# An antibody Fv against L-rhamnose mutarotase

Our target was L-rhamnose mutarotase, a bacterial enzyme that interconverts the α and β forms of L-rhamnose.

Target sequence: MLRKAFVMSVFPDSHDEYQRRHNPIWPELAEVLKNHGAHHYSIFLDKQRNLLFGYVEVESEARWEAIAQTDVCQRWWKHMGDVMPSNPDNSPISDALDPVFYLD

Starting Fv, numbered sequentially along each chain: VH: QVQLVQSGAEVKKPGSSVKVSCKASGGTSTKYIISWVRQAPGQGLEYLGWILVYYDYAKYNEKFKGRVTITADKSTSTAYMELSSLRSEDTAVYYCARAPGWNSDDDDESLYWGQGTMVTVSS VL: DVVMTQSPLSLPVTLGQPASISCRSSQSLVGYNGISYLYWFQQRPGQSPRRLIYKVSNRDSGVPDRFSGSGSGTDFTLKISRVEAEDVGVYYCMQQRKSPATFGQGTKLEIK

This is the structural model for those sequences.
């Protein structure tokens, strides 16, 4: 499995709403994530800096990338646009993080 | 109906800083992007960065990392671009431009440009 | 950064004749929603830039229908069906698929 980590932002007035929307996420979105081989997906909030740190384990890069093209993922991204910065195509503004340590 | 007015021309010495303002007036939206672009004499356009004015959330062209700071004052509808450690090659006309907000479905909204601010860096 | 390459850089055209400007990107400009984020700007002598075309082929308000954009992926074209004297200026393509936004070098259109 491939390990991916990334950082996004959330608006300062939207911390609670971001958390509320993820607890739970849409059942259809959860199913698409699982069916595309995503595992151990967690997102952590730095409230002081308004940063979201995501971690996910994926079975393949190609299947992970295919999630972005699904209707439910694009609807989810548009739904999230009022609580976080996003690109013109509604995808979250996100920066990949480099792995620096792993302990099995 | 949106109007962008920039601060006046400036002459600066190498090593100093310049801060250009861009005041937006008109329009009904408070959630919009101000982008900053420059053009050296006789040259093309170069992107500096952008800001979501309402949230004071900015992104920069990494070429200018450490030298450019883009901020906003939403109470006055004014965005600012500050460029530090000025060099002669920073001589350019600096433009602000307003675009629809991030995540907008209305992509046919007009793009508005400020009049430009000439910044001259010379010893 | 996404590199945007325009061709030609200088374009002398006879009045009333068509003009065509090519723009190529170093990466696909297709977003996750299938839309390509490629834009065309015009800068007349002594003026601020003006957006002509957004998202490949959509004319901005007030842009004459003699301007059209086309292309996909990494290859894009701006066409002027009949060049008029007011079309003199420099034309830039720009991408907004990847941060930072980047411009092509510009194409100077002149009447010969």
């Amino acid at each position: 499995m491939l390990r991916k980590a990334f950082v996004m932002s959330v608006f300062p007035d939207s911390h609670d709403e971001y958390q509320r929307r993820h607890n739970p996420i849409w059942p259809e979105l959860a199913e698409v994530l699982k069916n595309h081989g995503a595992h151990h997906y967690s997102i952590f909030l730095d409230k002081q800096r308004n940063l979201l740190f995501g971690y996910v384990e994926v079975e393949s890069e190609a299947r992970w990338e295919a999630i972005a093209q699904t209707d439910v993922c694009q609807r989810w991204w548009k739904h999230m646009g009022d609580v976080m910065p996003s690109n013109p195509d509604n995808s979250p503004i996100s920066d990949a993080l480099d792995p620096v340590f792993y302990l099995d | 109906q949106v109007q962008l007015v920039q601060s006046g021309a400036e002459v600066k010495k190498p090593g100093s800083s310049v801060k250009v303002s861009c005041k937006a007036s008109g329009g009904t939206s408070t959630k919009y992007i101000i982008s900053w672009v420059r053009q050296a004499p006789g040259q093309g356009l170069e992107y500096l960065g952008w800001i979501l004015v309402y949230y004071d959330y900015a992104k920069y062209n990494e070429k200018f990392k450490g030298r450019v700071t883009i901020t906003a004052d939403k109470s006055t509808s004014t965005a600012y671009m500050e460029l530090s450690s000025l060099r002669s090659e920073d001589t350019a006309v600096y433009y602000c431009a307003r675009a629809p907000g991030w995540n907008s479905d209305d992509d046919d909204e007009s793009l508005y440009w400020g009049q430009g601010t000439m910044v001259t860096v010379s010893s | 950064d996404v590199v945007m390459t325009q061709s030609p850089l200088s374009l002398p055209v006879t009045l009333g004749q068509p003009a065509s400007i090519s723009c190529r990107s170093s990466q696909s400009l297709v977003g996750y929603n299938g839309i390509s984020y490629l834009y065309w700007f015009q800068q007349r002598p002594g003026q601020s830039p003006r957006r002509l075309i957004y998202k490949v082929s959509n004319r901005d308000s007030g842009v004459p229908d003699r301007f059209s954009g086309s292309g996909s992926g990494t290859d894009f074209t701006l066409k002027i069906s009949r060049v008029e004297a007011e079309d003199v200026g420099v034309y830039y393509c720009m991408q907004q698929r990847k941060s930072p936004a980047t411009f092509g070098q510009g194409t100077k259109l002149e009447i010969k």

The site centred on a target loop running from P85 to I93, flanked by helical residues such as A68, Q74, W77 and K78, and by a patch around S9 and F11. All structures and binding effects here were predicted, not measured. Each step was built on, and compared with, the best design so far, which I'll call the reference.

## 1. Heavy-chain Y55H

My reading of the prediction was that heavy-chain Y55H strengthened binding. In CDR-H2, histidine lay against target F11 as tyrosine had, and heavy-chain Y57 now reached F11 too. The smaller ring may have left its neighbour more room. This variant became the reference.

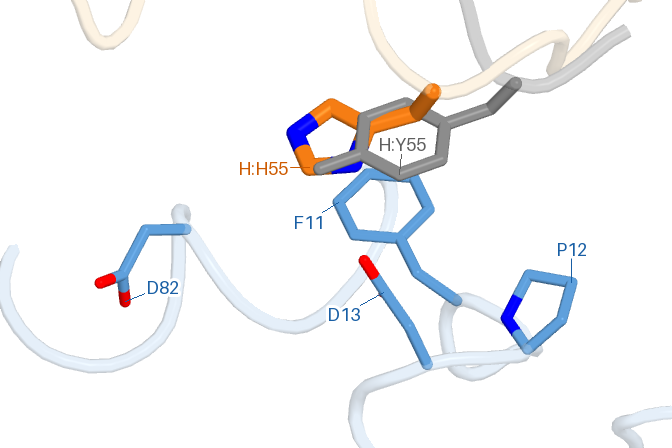
Heavy-chain Y55H, with the old side chain gray, the new one orange, and target F11, P12, D13 and D82 blue. Throughout, dashed lines are the polar contacts of just the one model drawn; only those that persist from model to model count as bonds in the text.

## 2. Light-chain Y32S

The light-chain Y32S change severely compromised predicted affinity. This CDR-L1 tyrosine had nestled against target A68, W77 and S91, with backbone hydrogen bonds to Q74 and D89. Serine lost only S91, and polar contacts appeared elsewhere, so I suspect the ring's bulk mattered. We kept tyrosine.

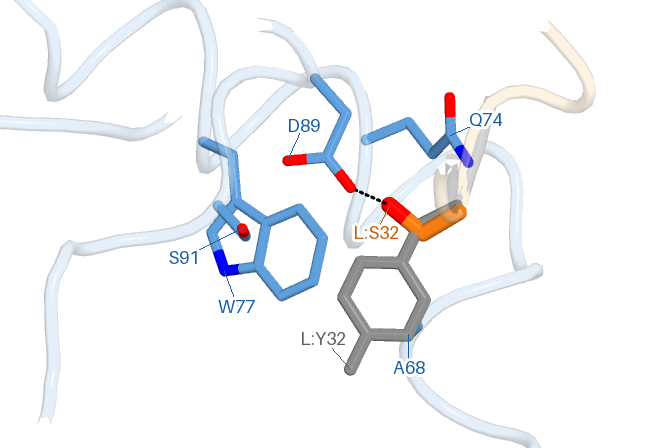
Light-chain Y32S among target A68, Q74, W77, D89 and S91.

## 3. Light-chain R97P

What happened to modelled binding with light-chain R97P was that it went down. In CDR-L3, arginine had only grazed target D89, and proline only grazed N87 and P88. Such faint contacts explained little, though losing a positive charge near D89 or constraining the backbone could have hurt. Arginine stayed.

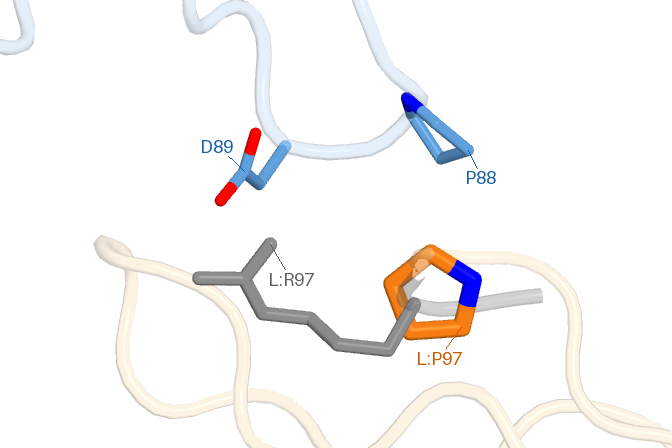
Light-chain R97P near target P88 and D89.

## 4. Heavy-chain S104H

For heavy-chain S104H, the computed effect on binding was about neutral. Either side chain at this CDR-H3 position merely brushed target K78. The salt bridge from heavy-chain D105 to K78 disappeared without evident cost, and the reference stood.

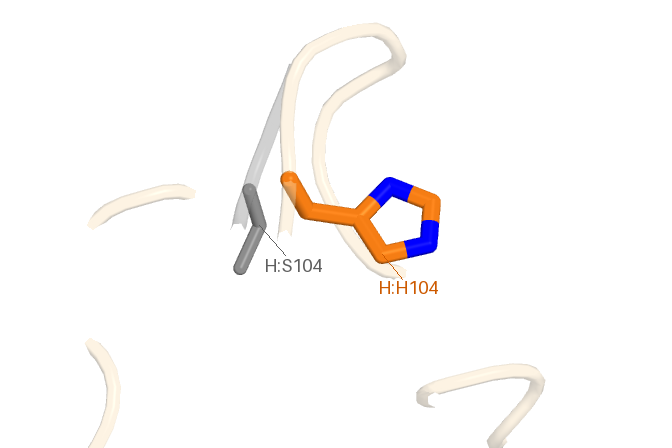
A close view of heavy-chain S104H.

## 5. Light-chain Y32V

I took from the prediction that light-chain Y32V greatly weakened binding. The variant could not be placed reliably, so I cannot describe its contacts. Short, branched valine probably could not cover target A68, W77 and S91 as tyrosine had. We set it aside.

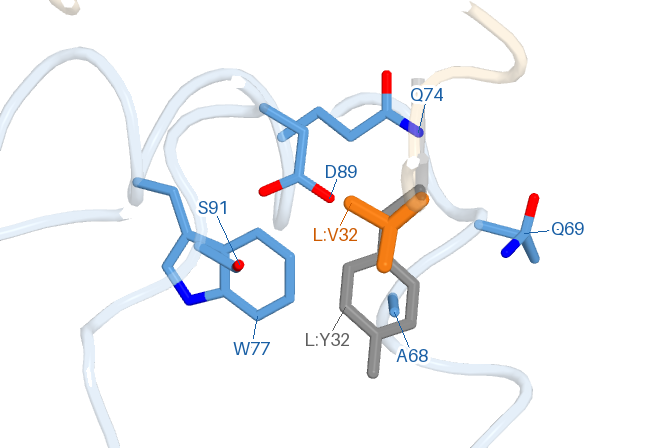
Light-chain Y32V, with target residues including A68, W77 and S91.

## 6. Light-chain N33T

The light-chain N33T change sharply reduced expected affinity. Asparagine had rested against target D89, whereas threonine gave no trustworthy bound structure. Branching close to the backbone may have disturbed CDR-L1 right beside light-chain Y32. Asparagine remained.

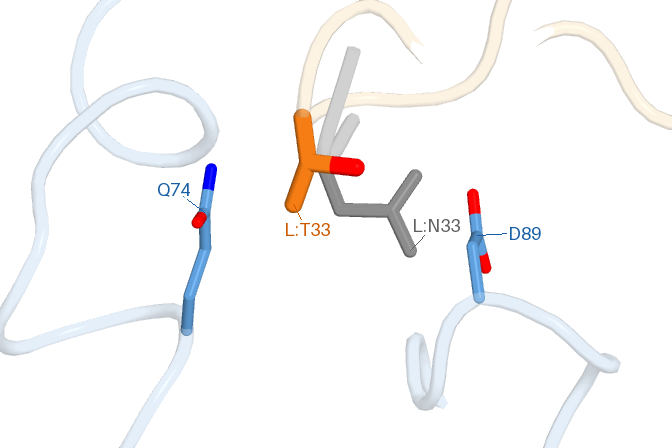
Light-chain N33T with target Q74 and D89.

## 7. Heavy-chain N103D

With heavy-chain N103D, predicted binding fell. Aspartate met target G81 as asparagine had, but heavy-chain D105 lost its salt bridge to target K78. That bridge had also vanished harmlessly in step 4, so I would sooner blame the extra charge in an already acidic CDR-H3, or the missing amide. We dropped the change.

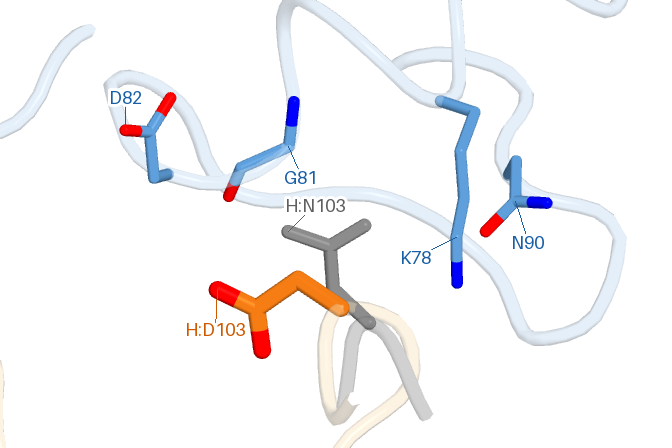
Heavy-chain N103D near target K78, G81, D82 and N90.

## 8. Light-chain Y37R

For light-chain Y37R, the modelled effect on binding was strongly unfavorable. Tyrosine had lain against target P88 and D89 and, in the starting complex, hydrogen-bonded to the P88 backbone. Arginine left the binding geometry uncertain. A flexible, charged chain was presumably a poor substitute for a ring against proline, and tyrosine stayed.

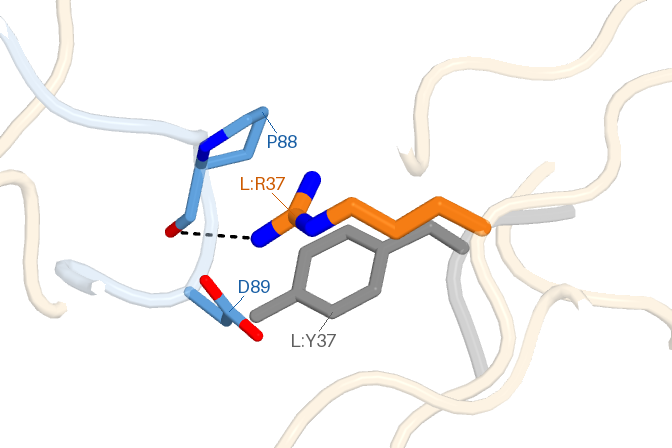
Light-chain Y37R with target P88 and D89.

## 9. Heavy-chain D107E and light-chain Y32S

My reading was that heavy-chain D107E with light-chain Y32S greatly weakened predicted binding. Neither acid at heavy-chain 107 held a target contact. The serine again lost target S91, though it added a hydrogen bond to D89. Light-chain R97 gained a salt bridge to D89, while heavy-chain W102 left target N87. Given step 2, serine was the likely cause, and we kept neither change.

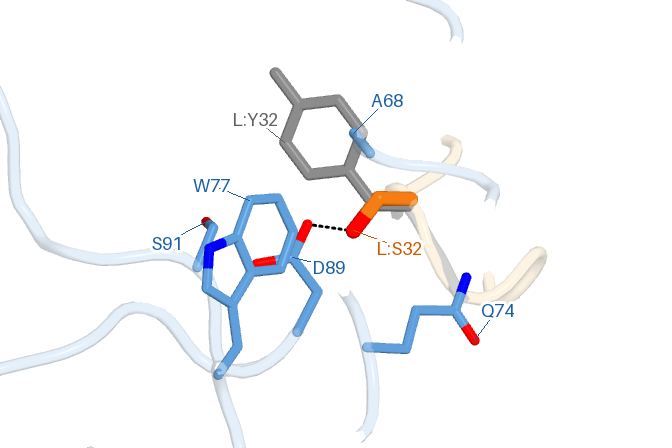
Light-chain Y32S beside target A68, Q74, W77, D89 and S91.

## 10. Heavy-chain D56G and G101S

Together, heavy-chain D56G and G101S boosted computed affinity. Neither position engaged the target steadily, before or after, but heavy-chain Y57 traded target F11 for I93. Altered loop shape was a plausible reason, although I cannot divide the credit. Both changes entered the reference.

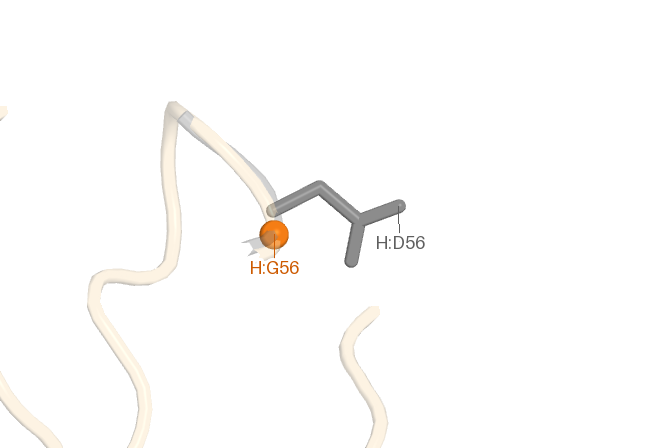
A close view of heavy-chain D56G.

## 11. Heavy-chain H55F and Y57I

What happened with heavy-chain H55F and Y57I was that predicted binding dropped steeply. Histidine had contacted target F11, and tyrosine had covered P85 and I93, but the new pair yielded no dependable complex. Either replacement, or both, might have spoiled the fit of CDR-H2. The reference held.

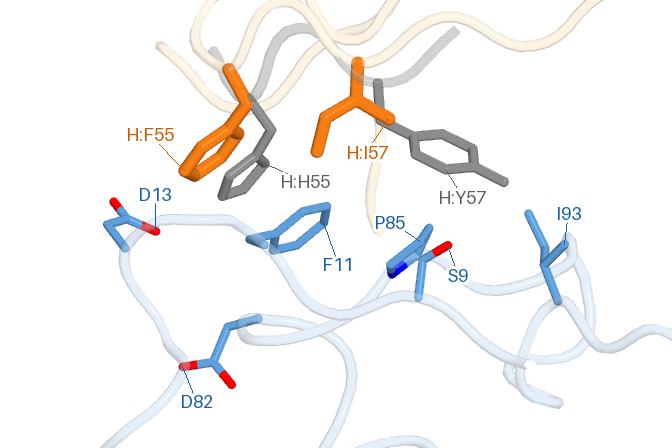
Heavy-chain H55F and Y57I laid onto the earlier design's pose, with target residues including F11, P85 and I93.

## 12. Light-chain Y37N

Light-chain Y37N came out unfavorable for modelled binding. Where tyrosine had pressed against target P88 and D89, asparagine scarcely reached P88, suggesting it was too short. A new contact between heavy-chain Y57 and target S9 did not compensate, so we retained tyrosine.

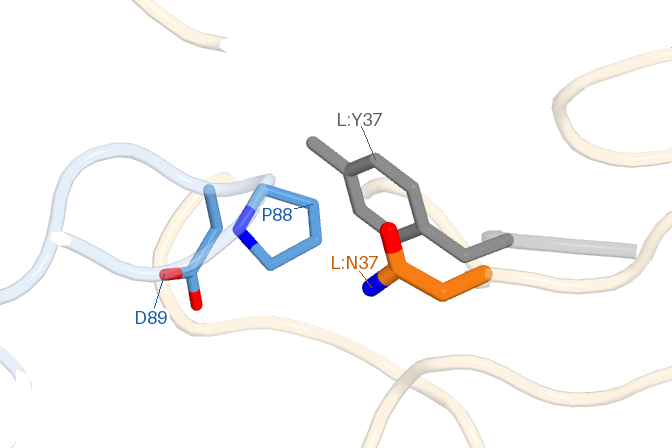
Light-chain Y37N near target P88 and D89.

## 13. Light-chain P100L

I took from the prediction that light-chain P100L strengthened binding. Neither residue made lasting contact with the target, so removing proline may have let CDR-L3 settle differently. Light-chain R97 gained a salt bridge to target D89, light-chain K98 met target N87, and heavy-chain S104 formed a backbone hydrogen bond to target K78. Meanwhile, heavy-chain Y57 released target I93, and light-chain Q96 released target P88. We carried leucine forward.

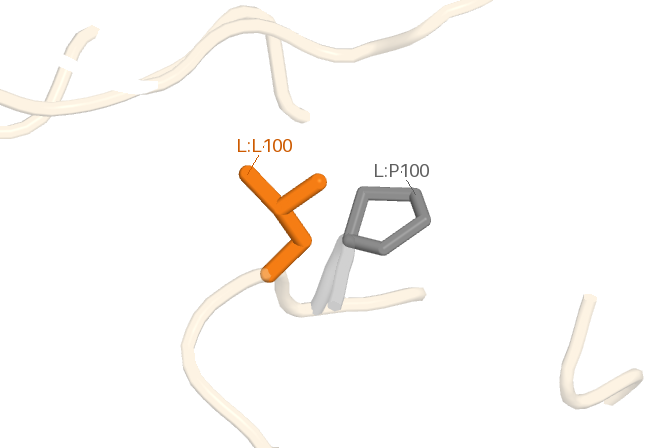
A close view of light-chain P100L.

## 14. Light-chain Y32W

The light-chain Y32W change left predicted affinity about the same. Tryptophan preserved the contacts with target A68 and W77 and both backbone hydrogen bonds, exchanging S91 for E65 and Q69. Another large aromatic apparently served, but without a clear gain we kept tyrosine.

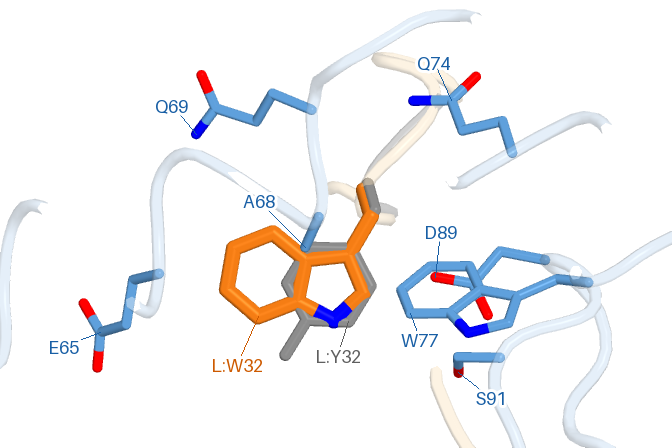
Light-chain Y32W among target residues including E65, A68, Q69 and W77.

## 15. Light-chain Y37W

With light-chain Y37W, expected binding went down. Tryptophan touched target P88 and D89 just as tyrosine had, so the contacts did not explain the loss. Perhaps the larger ring fitted less comfortably. Tyrosine stayed.

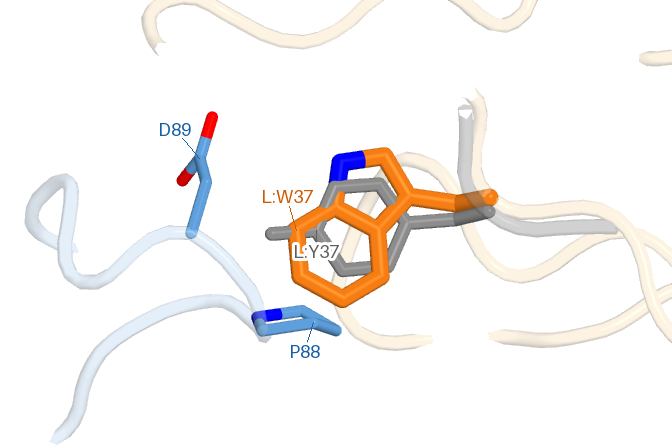
Light-chain Y37W beside target P88 and D89.

## 16. Heavy-chain Y54K

For heavy-chain Y54K, the predicted effect on binding was roughly neutral. Neither residue at this CDR-H2 position consistently reached the target, which probably explained why such different chemistry was tolerated. The reference was unchanged.

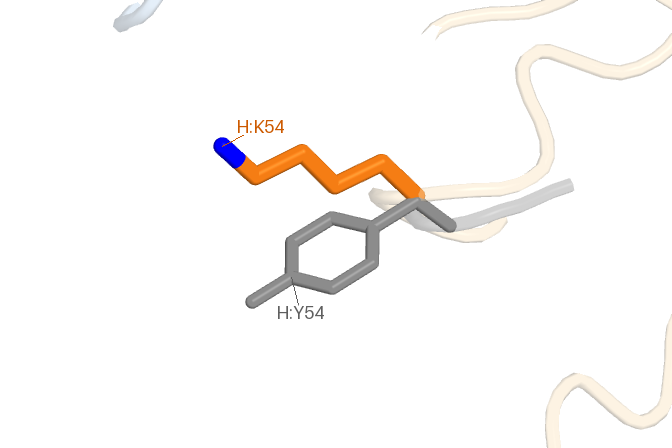
A close view of heavy-chain Y54K.

## 17. Heavy-chain S101A

My reading was that heavy-chain S101A left computed binding essentially unchanged. Neither side chain had a stable target partner, and the hydroxyl seemed dispensable. We kept serine.

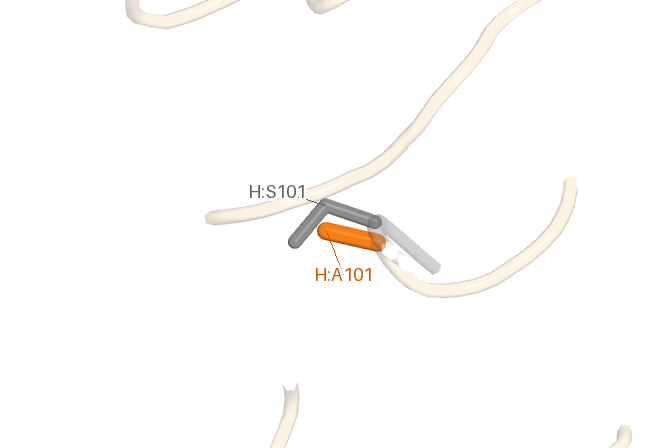
A close view of heavy-chain S101A.

## What the predictions favored

The best variant was the reference from step 13, carrying heavy-chain Y55H, D56G and G101S with light-chain P100L. It ranked far above the start, with a confidently predicted interface.

Final sequence: VH: QVQLVQSGAEVKKPGSSVKVSCKASGGTSTKYIISWVRQAPGQGLEYLGWILVYHGYAKYNEKFKGRVTITADKSTSTAYMELSSLRSEDTAVYYCARAPSWNSDDDDESLYWGQGTMVTVSS VL: DVVMTQSPLSLPVTLGQPASISCRSSQSLVGYNGISYLYWFQQRPGQSPRRLIYKVSNRDSGVPDRFSGSGSGTDFTLKISRVEAEDVGVYYCMQQRKSLATFGQGTKLEIK

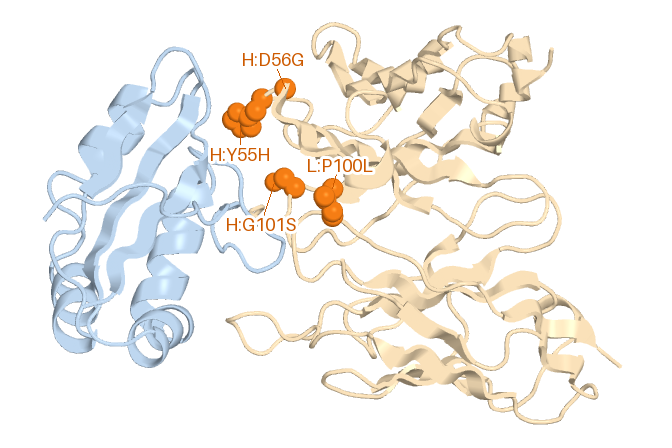
The whole final complex, with the target pale blue, the binder pale orange and side chains that differ from the start as orange spheres.

So what did this target want? On the light chain, the predictions favored a large aromatic at 32 against target A68 and W77, asparagine at 33, and tyrosine at 37 against target P88 and D89. They also favored arginine at light-chain 97, which paired with target D89.

On the heavy chain, they preferred histidine to tyrosine at 55, beside target F11, and neutral asparagine to aspartate at 103. Heavy-chain W50, L52, Y57 and W102 supplied packing against target I93, F11, P85 and S86 to P88, respectively, though none was varied alone. Away from direct contact, leucine was favored over proline at light-chain 100, as was the heavy-chain pairing of G56 with serine or alanine at 101.

The choices to avoid, by these predictions, were small residues at light-chain 32, threonine at 33, arginine, asparagine or tryptophan at 37, and proline at 97, along with heavy-chain N103D and the combination of heavy-chain H55F and Y57I.